Biochemist: The target is a heterokaryon incompatibility domain-containing protein from Pisolithus tinctorius Marx 270, possibly just one domain of it: MRLIHITAILDLEMSIYEERSIDLSKEIFGEFYGLALAEKGYAILSHCWGVAENGEKEVSFQEMEQLMIMNEEKRNEIRRRTGYKKIIDTCKQAQKDGLEWVWVDTCCIDKKSSLELSEAINSMYRWYANAKQCYAYIHDTTWDSWLYKDEVGTIHSL

The starting design is an 87-residue minibinder: MSEKMRFLIAQLARTKRRIRERKEVLKKAGPEEHERIKGQLIRLLVARGTLRVMIREGLDPDGTYIIKHSAAELKAMAREIEEVLLQ

Predicted starting complex, target first:
């Protein structure tokens, strides 16, 4: 299971806000399996009601993996997305709740890997059961895409 | 009852209908479609859980916020996801 390291991503945000150098020695992701995973205190972000009305994408695994080393213009494009703000706000809430790790399906699963996607679908019940906290992120345009229109199709009328 | 509460209740009913429809599709689907349909069902179960919290708490569907699920809700969500995977 791949998890976001809350301190790493929030330190990145603080460095950008304060116009300081990014600490490239930190890893945004940790990977945990078996007993090590069972002992981790992590939050899970429930699959969210996000909206990409202007063709705005969720933040992918590849984009998050390279966030610290990509050029500033590309990083800022990602950081302006609703999908990114959702991740950051969830990490801030999880940190307030005393947690250090967060799982988010959009960026913690490499969707280019059929093996990772299959593992995630078959393991997700266990990942929910072992989570310390579950959050849901609500956004003001959630109901226009209320069934995750990319996954369940676009519904214009009933 | 408020207009916003009626909206949430209507969305919950729609989500429940979608879950039933996807379960029927899963029963008839070949093995190559199971993973995709199970993924869709998991998302619908999670959406239903979120809608139930919003209705219980009287939350504004037009707001922007983070909902915390209770430990009991998290356990129920995990069990329901497992039931879909065992089908």

Where does it sit?

Structural biologist: Binder residues Tyr65 to His69 form a strand that pairs, backbone to backbone, with target Cys134 to Ile138. The binder's first two helices meet target Trp143 and Trp146, while its third lies against target Tyr125 and Tyr128. All structures and outcomes here are computed rather than measured, so the effects on binding may be mistaken.

Biochemist: Binder Lys68, in that strand, makes a salt bridge with target Asp97 and rests against Gln133 and Tyr135. Would you expect Lys68→Pro to loosen the hold?

Structural biologist: No, the predicted hold is about the same, and the starting sequence remains the working design. Proline keeps the Gln133 and Tyr135 contacts but gives up the salt bridge. Elsewhere, binder Thr64 gains a hydrogen bond to target His139, while Val46 and Thr50 lose some packing. The salt bridge seems dispensable, or else compensated.

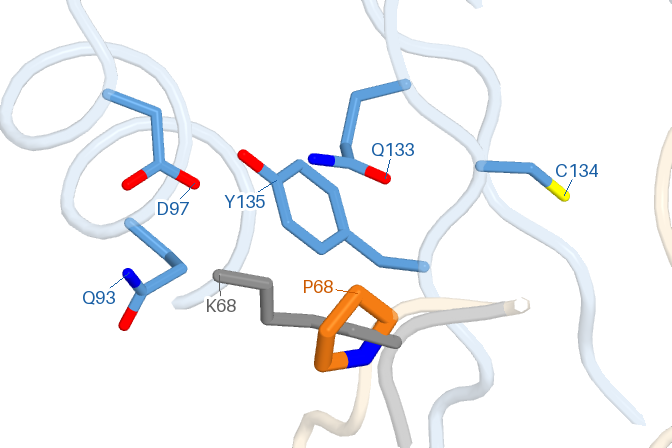
Lys68→Pro near target Asp97, Gln133 and Tyr135, with the old side chain gray, the new one orange and target residues blue. The close-ups each come from a single predicted structure, whose polar contacts are dashed; the description keeps to bonds found in a majority of the models.

Biochemist: Binder Gln11, in the first helix, has no consistent contact with the target. Up, down, or flat: binding after Gln11→Glu?

Structural biologist: Up, in the prediction, and this becomes the working design. Glu11 only grazes target Trp146. Binder Phe7 now reaches that tryptophan too, while Leu51 leaves target Trp143. The helix may settle differently against the tryptophans, but the glutamate's own contact is too faint to explain the gain.

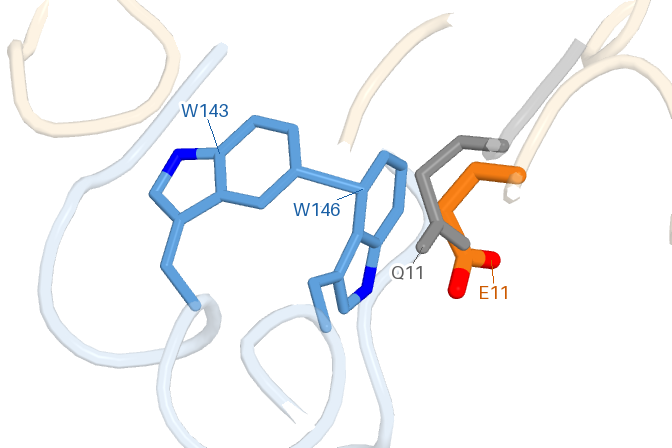
Gln11→Glu with target Trp143 and Trp146.

Biochemist: Binder Phe7, a turn away, lies against target Trp143, Trp146 and Leu147. Is it true that Phe7→Lys would leave binding unaffected?

Structural biologist: Yes, predicted binding is essentially unaffected, and we keep phenylalanine. Lysine touches only Trp143. Its methylene groups can lie along an indole ring, which may be enough here despite the smaller hydrophobic footprint.

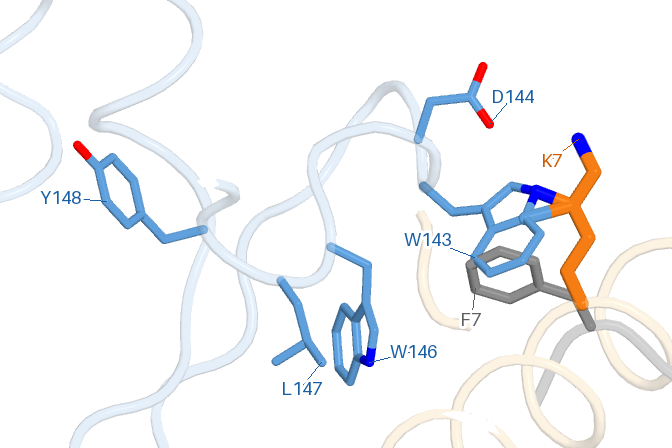
Phe7→Lys with target Trp143, Trp146 and Leu147.

Biochemist: In the third helix, binder Glu82 leans on target Tyr125. If Glu82→Lys were made, would you call the result a stronger or weaker binder?

Structural biologist: Neither; it is modelled as comparable, so the edit is not kept. Lysine still meets Tyr125, and binder Ile81 picks up target Met124. Both side chains offer the ring an aliphatic stem, which probably matters more than the sign of the charge.

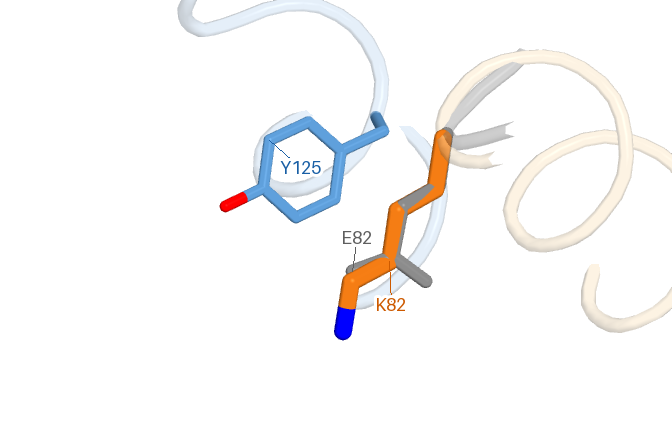
Glu82→Lys beside target Tyr125.

Biochemist: Binder Arg14, in the first helix, makes no lasting contact with the target. Does Arg14→Ala weaken binding?

Structural biologist: No, predicted binding looks unaffected, and the working design stands. Alanine makes no lasting contact either. Binder Arg18 gains target Tyr148, while Phe7 slips off Trp146 and Leu147. The arginine at position 14 apparently contributes little.

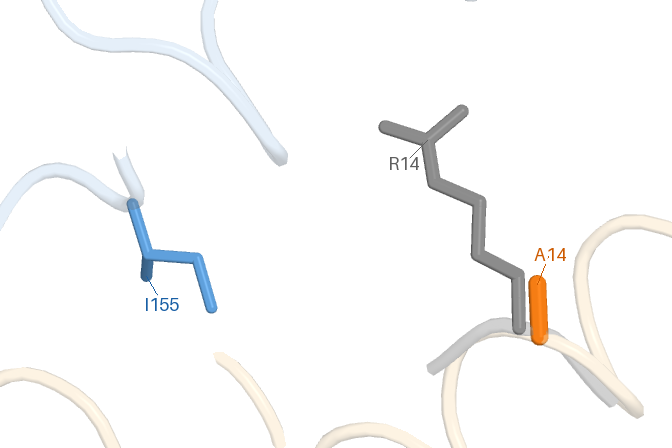
Arg14→Ala with target Ile155.

Biochemist: Binder Gly39, in the second helix, just brushes target Ile121. Is binding worse or better with Gly39→Ile?

Structural biologist: Worse, by the prediction, so glycine stays. The isoleucine does sit against Ile121, and binder Phe7 loses target Leu147. Pairing hydrophobic side chains sounds attractive, but glycine may let this helix approach closely, and a bulky, branched replacement could hold it off.

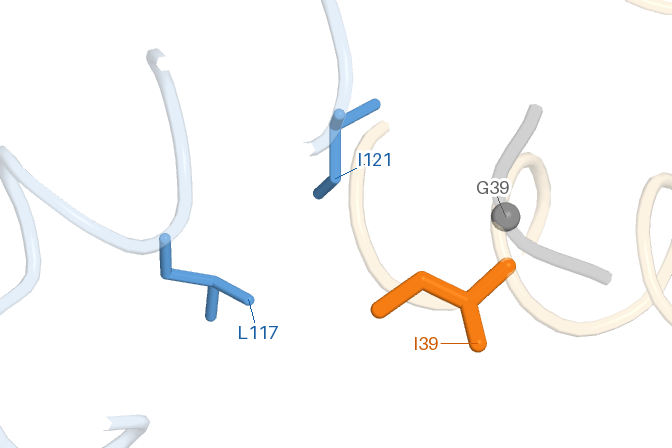
Gly39→Ile with target Leu117 and Ile121.

Biochemist: Binder Glu21, in the first helix, has no regular partner on the target. Would you expect Glu21→Lys to loosen the hold?

Structural biologist: No, the computed hold is essentially unchanged, and the edit is set aside. Lysine finds no partner either, though distant binder Ile81 gains target Met124. With nothing to pair with, the charge at position 21 probably makes little difference.

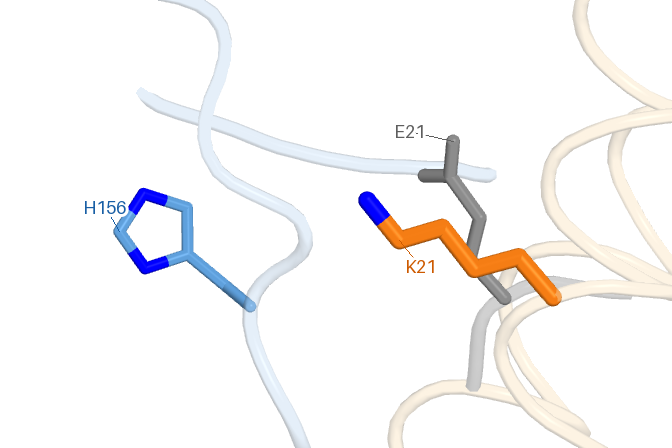
Glu21→Lys with target His156.

Biochemist: Binder Arg6, early in that helix, also lacks a persistent target contact. Up, down, or flat: binding after Arg6→Asp?

Structural biologist: Flat, as modelled, so arginine is retained. Aspartate does not engage the target, and neighboring Phe7 loses target Leu147. This position seems too peripheral for a charge reversal to register.

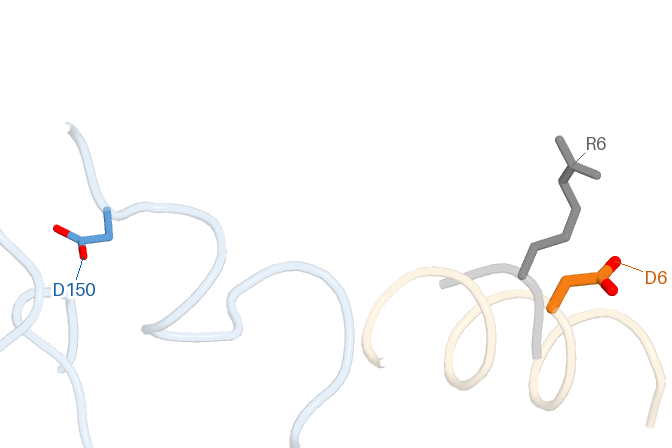
Arg6→Asp with target Asp150.

Biochemist: Binder Met54, in the second helix, rests on target Ile138. Is it true that Met54→Glu would leave binding unaffected?

Structural biologist: No, binding is predicted to rise, and Glu54 joins Glu11 in the working design. Glutamate still touches Ile138, but the binder shifts on the target. Binder Glu35 trades target Ser118, including a hydrogen bond, for Asn122. Binder Arg36 reaches Ile121 and Lys38 reaches Tyr125, while Ile42 leaves Met124. Glutamate is no obvious partner for isoleucine, so I suspect the benefit comes from this reseating.

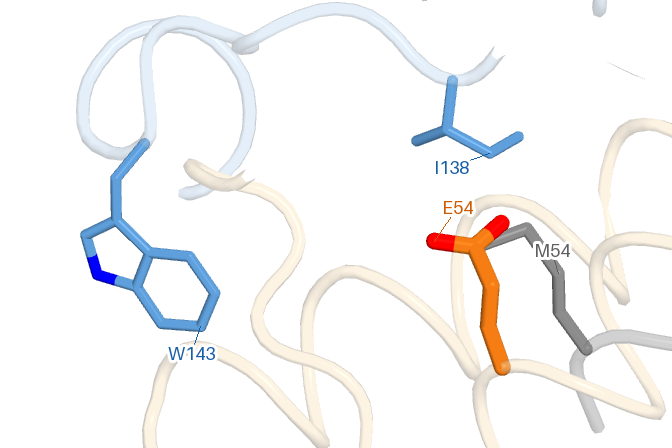
Met54→Glu with target Ile138 and Trp143.

Biochemist: Binder Glu54 now lies against target Ile138. If Glu54→Lys were made, would you call the result stronger or weaker?

Structural biologist: Neither; the prediction is comparable, and glutamate stays. Lysine keeps the Ile138 contact, and binder Leu51 joins it there. Binder Tyr65 loses its backbone hydrogen bond to Ile138 and Phe7 leaves Trp143, but Asp62 is no longer close to the like-charged target Asp140. Since either charge serves, the earlier gain may come from replacing methionine with a long polar residue.

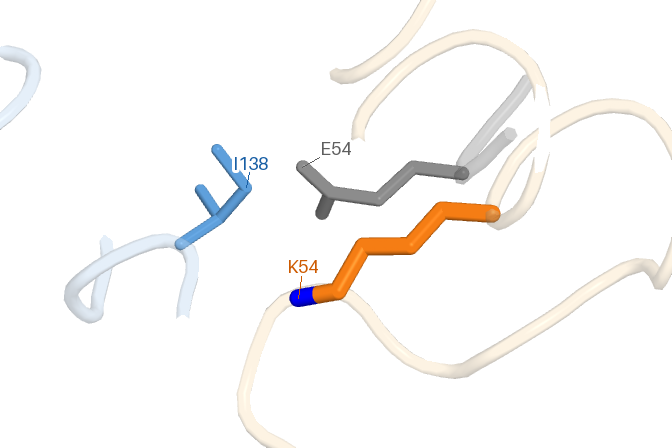
Glu54→Lys beside target Ile138.

Biochemist: Binder Arg17, in the first helix, has no stable contact with the target. Does Arg17→Tyr weaken binding?

Structural biologist: No, binding looks unaffected in the model, and the edit is not carried forward. Tyrosine makes no stable contact either. An aromatic ring presumably adds little without a surface to lie on.

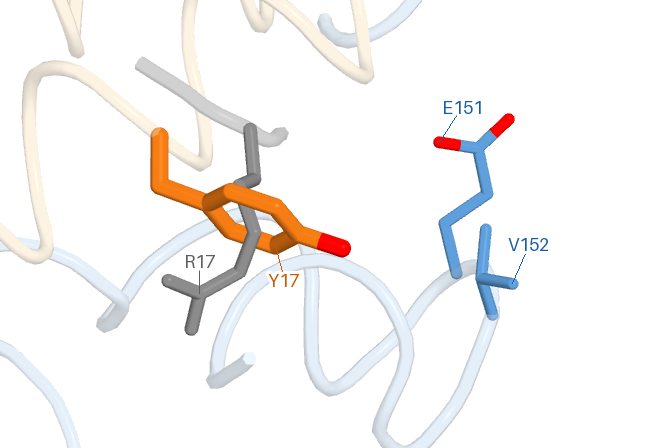
Arg17→Tyr with target Glu151 and Val152.

Biochemist: In the working design, binder Glu11 sits against target Trp146. Is binding worse or better with Glu11→Gln, the original residue?

Structural biologist: Neither; predicted binding is about level, and we keep glutamate. Glutamine, which has nearly the same shape, touches Trp146 too. Glutamate's earlier advantage is not evident with Glu54 present, perhaps because the shifted binder brings either side chain to the tryptophan.

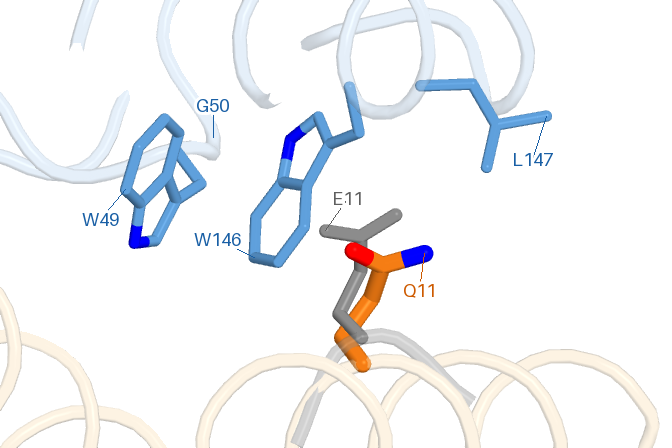
Glu11→Gln with target Trp49, Trp146 and Leu147.

Biochemist: Binder Glu3, at the start of the first helix, contacts target Trp143. Would you expect Glu3→Met to loosen the hold?

Structural biologist: No, the expected hold is much the same, so the working design is unchanged. Methionine also meets Trp143, while far away binder Glu82 loses target Tyr125. This contact may be too exposed to reward a more hydrophobic side chain.

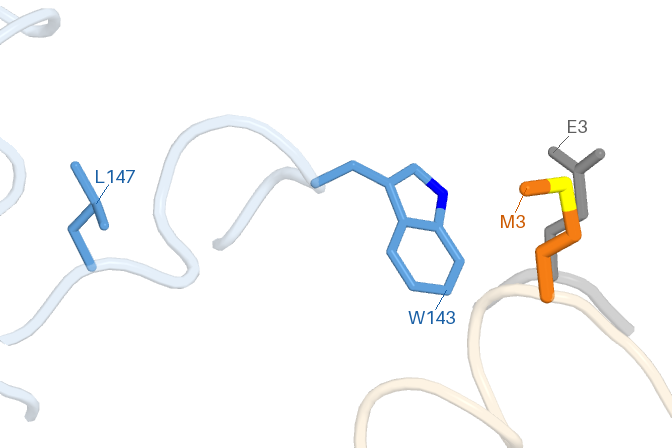
Glu3→Met with target Trp143 and Leu147.

Biochemist: Binder Arg14 still has no consistent partner on the target. Up, down, or flat: binding after Arg14→Tyr?

Structural biologist: Flat, in the prediction, and arginine stays. Tyrosine only skims target Val152. Binder Phe7 loses Trp143, Ser70 loses its hydrogen bond to Gln133, and Glu82 loses Tyr125. With alanine and tyrosine each comparable to arginine, position 14 seems to lie outside the interface's core.

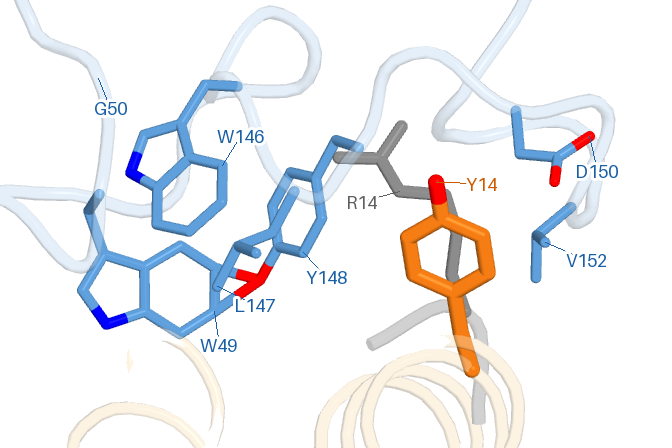
Arg14→Tyr with target Trp146, Tyr148 and Val152.

Biochemist: Binder Lys38, in the second helix, lies along target Tyr125. Is it true that Lys38→Ile would leave binding unaffected?

Structural biologist: No, binding is predicted to drop, so lysine stays. Isoleucine still touches Tyr125, while binder Glu82 loses it. That loss also occurs in designs that fare no worse, so it is unlikely to be the whole cause. A flexible, positively charged lysine may suit the aromatic ring better than a short, branched side chain does.

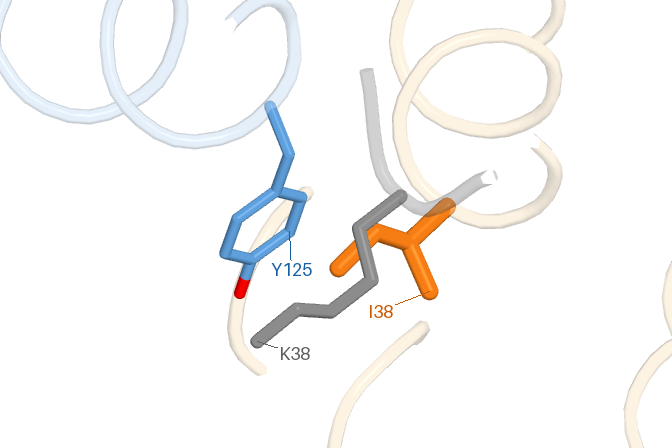
Lys38→Ile beside target Tyr125.

Biochemist: Which design comes out best overall?

Structural biologist: The one carrying Gln11→Glu + Met54→Glu. It is predicted to bind far better than the start, with a confidently modelled interface: MSEKMRFLIAELARTKRRIRERKEVLKKAGPEEHERIKGQLIRLLVARGTLRVEIREGLDPDGTYIIKHSAAELKAMAREIEEVLLQ

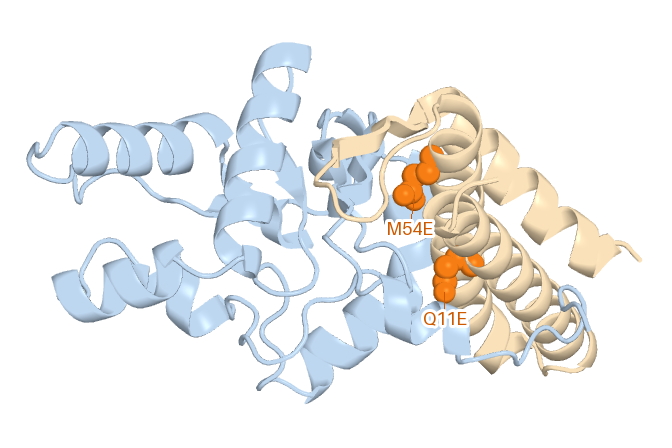
The whole final complex, with the target pale blue, the binder pale orange and the side chains that differ from the start as orange spheres.

Biochemist: What does this target want from a binder?

Structural biologist: The predictions favor a strand paired with the target's own, with binder Tyr65, Ile67 and His69 hydrogen bonding through the backbone to target Ile138, Ala136 and Cys134. Around it, binder Ile42, Val46, Leu74 and Ile81 supply hydrophobic side chains to the patch formed by target Tyr125, Tyr128 and Cys134, and binder Arg43 forms a salt bridge with target Asp105. None of those binder positions is edited here, so their importance is inferred from the structure.

Among the edited positions, the predictions favor a long polar residue of either charge at 54, beside target Ile138, and lysine at 38, against Tyr125. Target Trp143 and Trp146 accept varied partners at binder positions 3, 7 and 11, with glutamate at 11 helping initially but comparable to glutamine in the final setting. Positions 6, 14, 17, 21, 68 and 82 tolerate the edits tried, with no clear gain.

What they disfavor is isoleucine at 38 or 39. Keep the lysine and the glycine there, since added hydrophobic bulk at 39, or a branched side chain at 38, is predicted to weaken binding even though each touches the target.